# Substitutions in a minibinder against tRNA-specific adenosine deaminase

The target was tRNA-specific adenosine deaminase from the Terrabacteria group.

Target sequence, possibly one domain of the protein: MPGKRENVISWDEFFMRAAVAASLRSKDPNTQVGACIADTNNRILSVGYNGTPSALNDDDFPWGTADDPLHDKHNYVIHAEANAILNYRGSLKDMAGATVYVTLFPCHECAKTLVQAGIGEVVYLDDKYCGTEDNLISKNILDRCGITYRQVQLGD

Starting binder sequence: SPRRQRRLRRRLLRLLEEYNEAVKRGGGEGGARSAAVLEAYYRRKLETMSPEEAIEEAERALRGAMEHYRDDPEYVRHSREFLRRLRELLQ

A model of the two together, with the target as the first chain:
């Protein structure tokens, strides 16, 4: 009898490719980040990407860095993980113990938000800012709150 | 061995302190804060992490931080020396 198809991608690859697909929507010229939240039954709860608040008209938005705080993108951009949580229209309780697949290791602000959402695990592609102050603070938050994190690679 | 691990732990803690002090004297504010946080972070992690694992992790963290602070030549210089000394601890 014919067996099942052997070349089926893993759940990690599936969810991380969903996060990558979400990142393709980011208008940020420097850093495009995507996130995918999967529950404990391997269902996608939500996806998100980094961008301005949805009510902000971003056609004229200055996507650069600037000395003037009113024109510095860092004061306006919401991170992919936060957007993934906020895009979910069900109960936040559904996220208890869920896994966040994210294309870039969370900043410390997003680490706090993931804790409050009840996230149990972070799976990431890139740790671009490894060793910086923010990165180490983020890891310390996850460590002390019992949230595990691990890196994966995509095969293309 | 427990004696080797205790020795490595002590040597790693000394190197972290020396690195932090060197960057504090010569580096910019961002680099100095990063070195201080790195020392505090690994001092805590060594309570539950083996010194061999901590050295390997610190090497990766240091390479990342040097890329981020590449425009601070004193930070980069001290960080390269620290990286070299970390590698020597495992030999």
């Amino acid at each position: 009898m014919p067996g099942k198809r052997e070349n089926v991608i893993s759940w990690d690859e599936f969810f991380m490719r969903a996060a990558v697909a979400a990142s393709l929507r980011s208008k940020d010229p420097n850093t495009q980040v995507g996130a995918c939240i999967a529950d404990t039954n391997n269902r996608i709860l939500s996806v998100g990407y980094n961008g301005t608040p949805s009510a902000l008209n971003d056609d004229d938005f200055p996507w650069g860095t600037a000395d003037d705080p009113l024109h510095d993108k860092h004061n306006y951009v919401i991170h992919a993980e936060a957007n993934a949580i906020l895009n979910y229209r069900g109960s936040l309780k559904d996220m208890a113990g869920a896994t966040v697949y994210v294309t870039l290791f969370p900043c410390h602000e997003c680490a706090k938000t993931l804790v409050q959402a009840g996230i149990g695990e972070v799976v990431y592609l890139d740790d671009k800012y490894c060793g910086t102050e923010d990165n180490l603070i983020s890891k310390n938050i996850l460590d002390r709150c019992g949230i595990t994190y691990r890196q994966v690679q995509l095969g293309d | 061995s427990p004696r080797r691990q205790r020795r490595l732990r002590r040597r790693l803690l000394r190197l972290l302190e020396e690195y932090n002090e060197a960057v504090k004297r010569g580096g910019g504010e961002g680099g100095a804060r990063s070195a201080a946080v790195l020392e505090a972070y690994y001092r805590r992690k060594l309570e539950t992490m083996s010194p061999e694992e901590a050295i390997e992790e610190a090497e990766r963290a240091l390479r990342g931080a040097m890329e981020h602070y590449r425009d601070d030549p004193e930070y980069v210089r001290h960080s390269r020396e620290f990286l070299r000394r970390l590698r020597e601890l495992l030999q």

Every structure and binding effect described here was predicted by computation, and none was measured.

1. S34->T raised the predicted affinity over the starting design. In the binder's second helix, serine had hydrogen-bonded to the backbone of target G131, whereas threonine rested against target T132. Its extra methyl group probably suited this loop's surface. The substitution was carried forward.

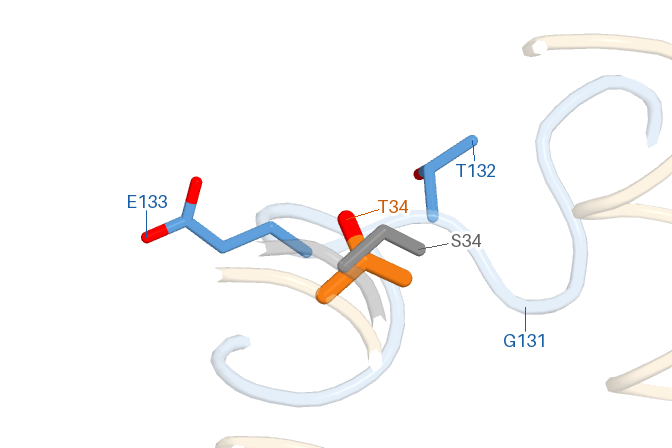
S34->T beside target G131, T132 and E133, with the old side chain in gray, the new one in orange and target residues in blue. Dashes in these pictures mark polar contacts in a single prediction; a bond that most other predictions lack is treated as absent in the text.

2. With Y41->W + R44->F, modelled engagement fell far below that of the best design so far. Further along the second helix, tryptophan kept tyrosine's contacts with target L136, K139 and N140 and its hydrogen bond to D143, but lost the bond to Y149. Phenylalanine lay against target D143 and R144, giving up arginine's hydrogen bond to N140 and salt bridge to D143. Either added bulk or lost polar contacts could have been responsible, and the pair was dropped.

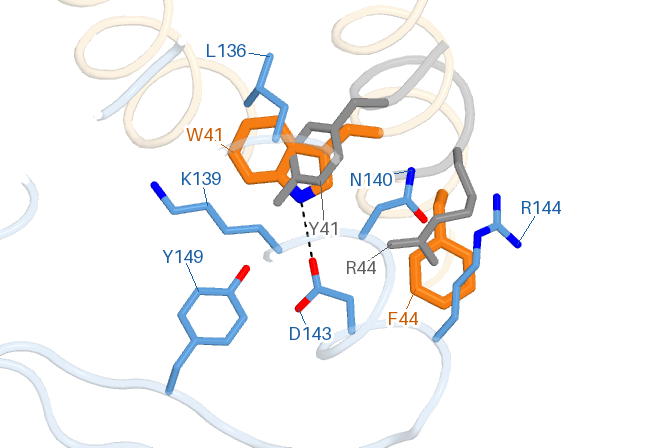
Y41->W + R44->F with target L136, K139, N140, D143, R144 and Y149.

3. In the L38->R + Y41->M mutant, predicted recognition of the target was far poorer. Both original side chains had touched target L136, and the mutant could not be placed reliably. Putting a charge beside that leucine may have been costly, as may removing tyrosine's ring and hydrogen bonds.

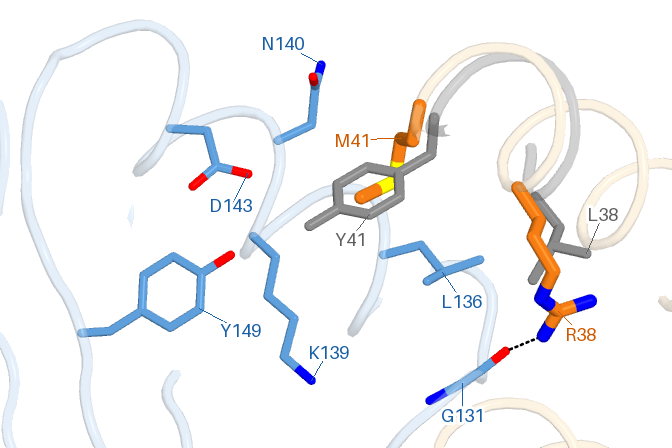
L38->R + Y41->M with target G131, L136, K139, N140, D143 and Y149.

4. A61->V, in the binder's third helix, lowered the computed affinity. Alanine had only grazed target C130 and G131, and valine added no more than a brush with L136. Meanwhile, binder Y41 lost its hydrogen bond to target D143, suggesting that the larger, branched side chain shifted the fit.

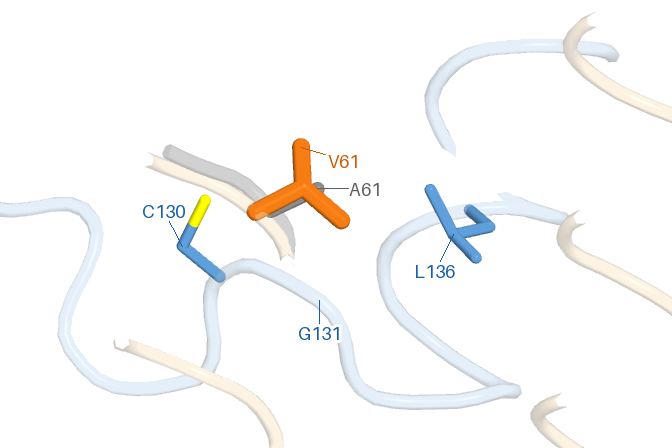
A61->V near target C130, G131 and L136.

5. Y41->S was expected to weaken engagement. Serine scarcely reached target L136, and it lost tyrosine's contacts with K139 and N140 and hydrogen bonds to D143 and Y149. It was probably too short to span the gap to the target helix.

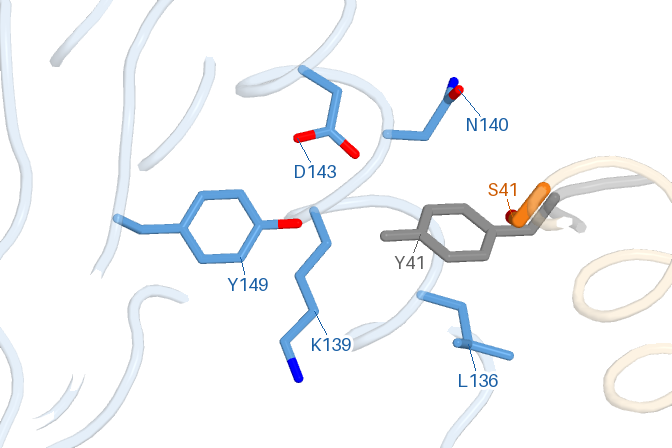
Y41->S facing target L136, K139, N140, D143 and Y149.

6. For R33->L + R60->N, modelled recognition was much worse, and no dependable binding arrangement emerged. Binder R33, in the second helix, had formed a salt bridge with target E133, while R60, in the third, had only skimmed target C130. Losing the positive charge beside E133 was a plausible cause, though this mutant did not separate the two changes.

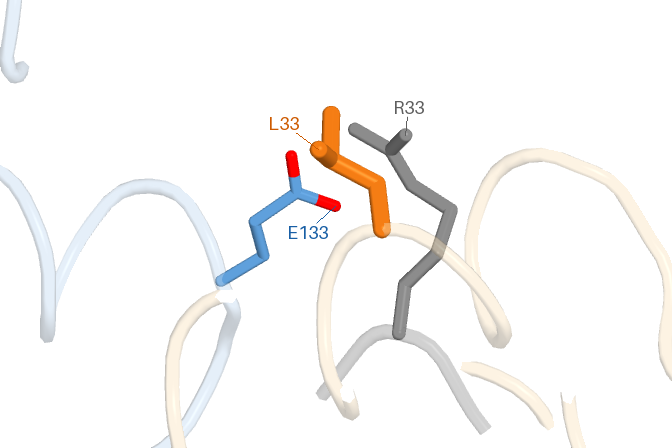
R33->L beside target E133.

7. L38->M + H68->Y gave higher predicted affinity than the best design so far. Methionine preserved leucine's contact with target L136. In the third helix, histidine had touched target T132, and tyrosine reached Y129 as well. The larger ring may have covered this loop better, or flexible methionine may have fitted more comfortably. Both substitutions were kept, although binder R44 lost its hydrogen bond to target N140 and its salt bridge to D143.

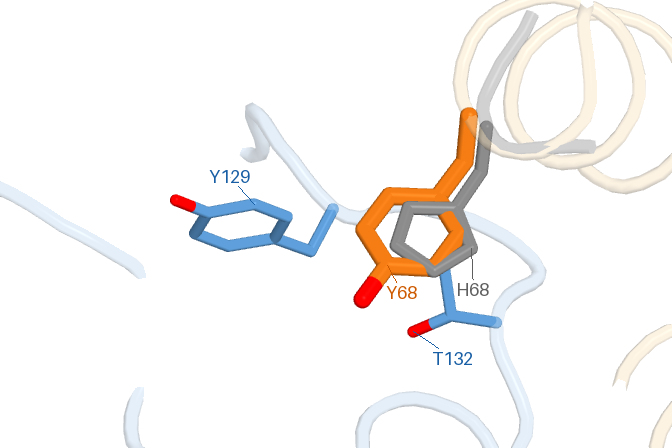
H68->Y with target Y129 and T132.

8. R33->F sharply reduced computed engagement, leaving the binder's placement uncertain. Arginine had lain along target E133 and paired with its negative charge. An uncharged aromatic ring was presumably a poor partner for that carboxylate.

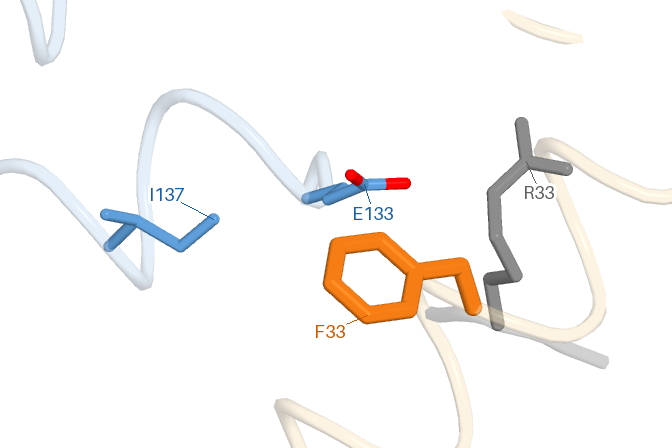
R33->F near target E133 and I137.

9. In the K45->D + G64->P mutant, recognition was predicted to be far poorer, with no trustworthy model of the complex. Binder K45, in the second helix, had made a salt bridge with target D143, which aspartate would tend to repel. Binder G64 had only slight contact with target C130, but proline there could distort the third helix. Either effect might explain the loss.

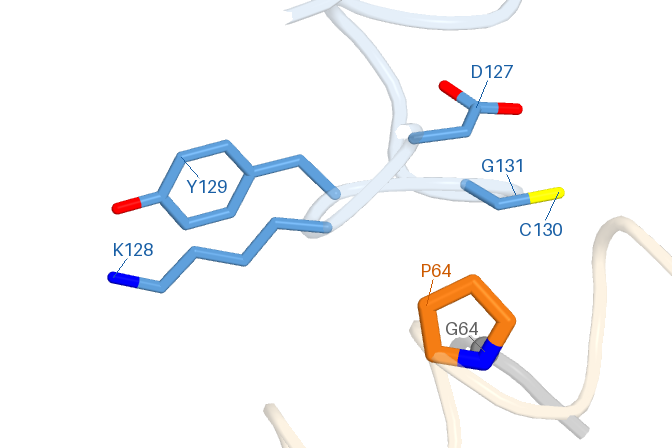
G64->P, overlaid on the earlier design's pose, with target D127, K128, Y129, C130 and G131.

10. V37->N + G64->S left the modelled affinity much lower and the bound position unresolved. In the second helix, valine had offered target L136 a nonpolar surface that asparagine would match poorly. Serine also added a side chain near target C130, where space may have been limited. Their separate effects remained unknown.

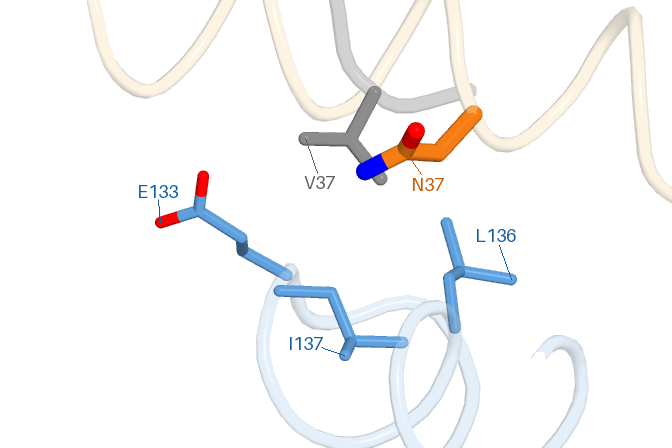
V37->N among target E133, L136 and I137.

11. With K45->Y + A61->I, predicted engagement dropped steeply, and no convincing complex was found. Tyrosine removed the charge that had paired with target D143, while isoleucine put bulk where alanine had lightly met target C130 and G131. Both changes echoed earlier unfavorable mutants, and either could have contributed.

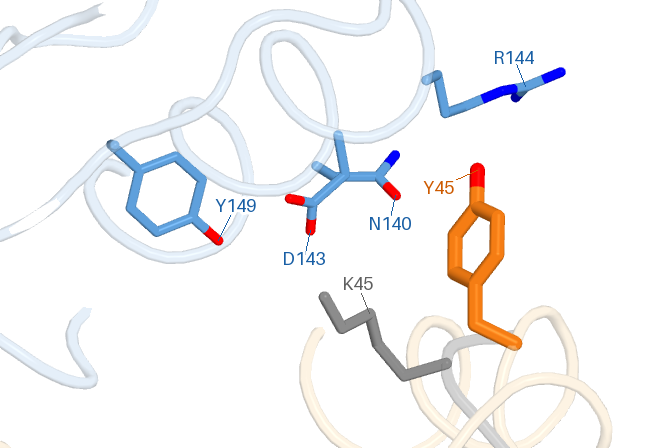
K45->Y, overlaid on the earlier design's pose, with target N140, D143, R144 and Y149.

12. The V37->A + A65->L mutant showed poorer computed recognition. Binder position 37 traded contact with target L136 for E133. In the third helix, leucine kept alanine's contact with target G131 and added T132, but the backbone-to-backbone hydrogen bond with C130 disappeared. Binder T34, M38 and Y41 also lost contact with target T132, L136 and N140, respectively. The binder seemed to have shifted, and R44's renewed bonds to target N140 and D143 did not compensate.

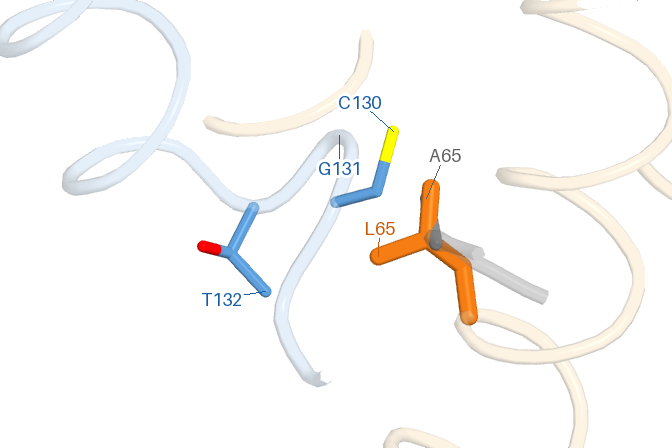
A65->L beside target C130, G131 and T132.

13. Y41->H + R44->F increased the predicted affinity. Histidine stayed against target K139 and N140, let go of L136, and hydrogen-bonded to N140 instead of D143. Binder R44 had been sitting near the like charge of target R144; phenylalanine contacted both D143 and R144, probably relieving that repulsion. Binder T34 also gained contact with target E133, and both substitutions were carried forward. The contrast with mutant 2 pointed to tryptophan as the problem there, though the surrounding design had since changed.

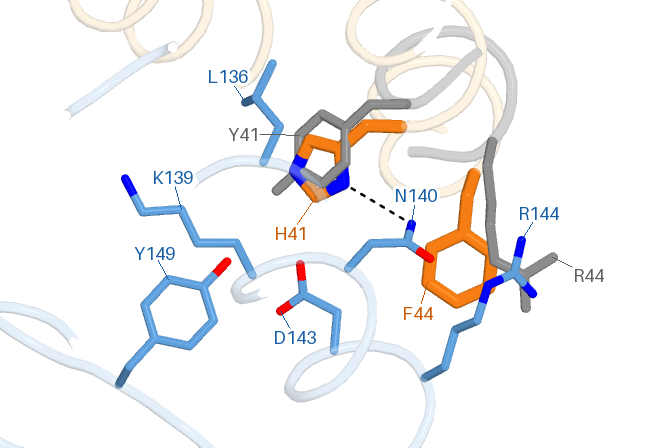
Y41->H + R44->F with target L136, K139, N140, D143, R144 and Y149.

14. After R33->K, engagement was expected to stay about the same. Lysine still lay against target E133, although without arginine's salt bridge. Taken with the leucine and phenylalanine mutants, this suggested that a long, positive side chain mattered more than the exact pairing. The best design so far retained R33.

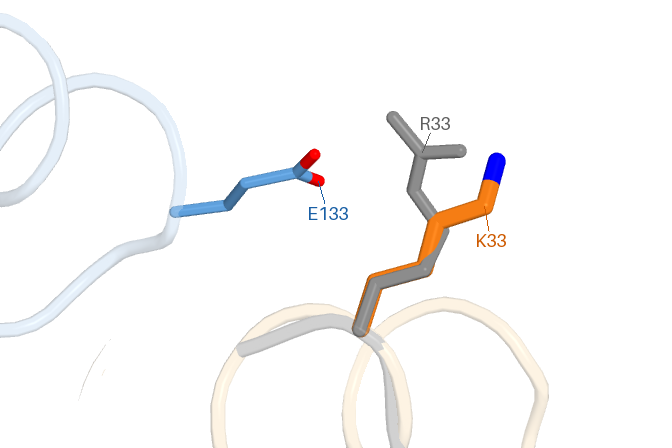
R33->K beside target E133.

15. In the H41->Y + E57->D mutant, modelled recognition was essentially intact. Tyrosine recovered contact with target L136 and hydrogen-bonded to D143 and Y149 in place of N140. Binder T34 lost touch with target E133, as did binder F44 with target D143, so gains and losses may have balanced. Neither acidic residue at position 57, in the third helix, contacted the target consistently. The pair was not adopted.

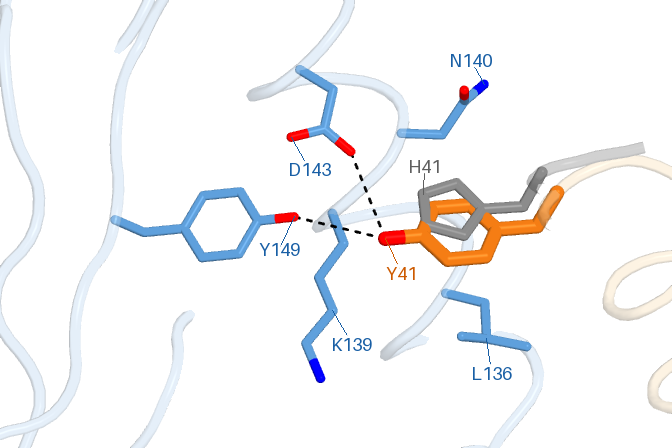
H41->Y facing target L136, K139, N140, D143 and Y149.

16. H41->I gave lower computed affinity. Isoleucine touched target L136 and N140 but lost histidine's contact with K139 and hydrogen bond to N140. Binder T34 also parted from target E133, and binder F44 and K45 no longer rested against target D143. Nonpolar bulk apparently could not replace a ring able to form hydrogen bonds.

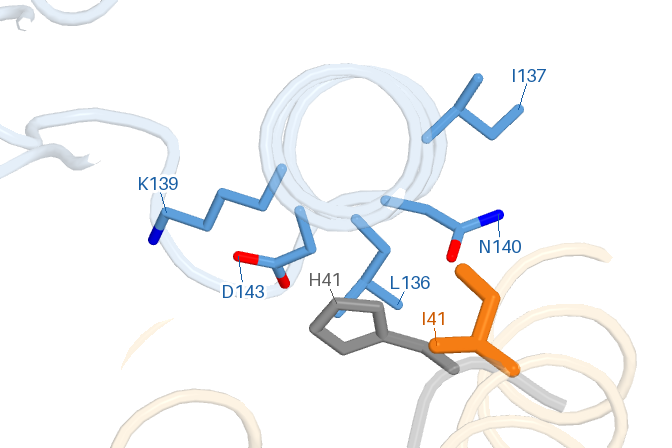
H41->I with target L136, I137, K139, N140 and D143.

17. F44->R weakened predicted engagement. Arginine lost phenylalanine's contact with target D143 and returned a positive charge to the neighborhood of target R144. Binder H41 gained contact with target L136 but lost its hydrogen bond to N140, and binder T34 separated from target E133. This lone reversal showed that phenylalanine contributed in this setting, plausibly by avoiding charge repulsion.

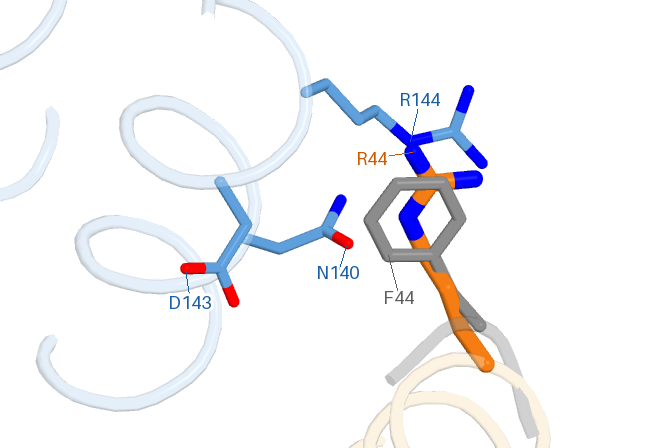
F44->R near target N140, D143 and R144.

The best design overall was mutant 13, which carried S34->T + L38->M + Y41->H + R44->F + H68->Y. It was predicted to bind far better than the starting design, and its interface was modelled with confidence.

Final binder sequence: SPRRQRRLRRRLLRLLEEYNEAVKRGGGEGGARTAAVMEAHYRFKLETMSPEEAIEEAERALRGAMEYYRDDPEYVRHSREFLRRLRELLQ

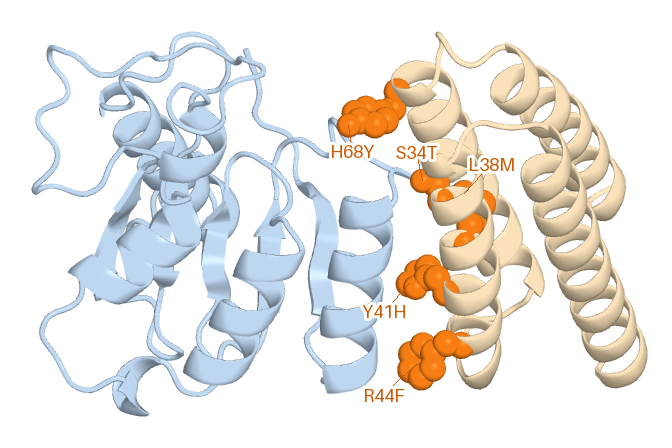
The whole final complex, with the target in pale blue, the binder in pale orange and side chains that differ from the start as orange spheres.

Along the binder's second helix, the predictions favored a nonpolar patch flanked by positive charges. Arginine or lysine at position 33 faced target E133, binder V37 and M38 covered target L136, and binder K45 paired with target D143. Position 41 did best with histidine or tyrosine, modestly sized rings that could hydrogen-bond, and position 44 with uncharged phenylalanine beside target R144. The target's Y129 to T132 loop was met by binder T34, by a small A65 whose backbone bonded to target C130, and by the aromatic Y68. Support for the choices at positions 37, 38, 45, 65 and 68 was less direct, since each was changed only alongside another.

The predictions disfavored hydrophobic replacements at binder position 33, serine or isoleucine at 41, a return to arginine at 44, and branched bulk at 61. Paired substitutions also cast doubt on asparagine or alanine at 37, arginine at 38, tryptophan or methionine at 41, loss of the positive charge at 45, and larger residues at 64 or 65.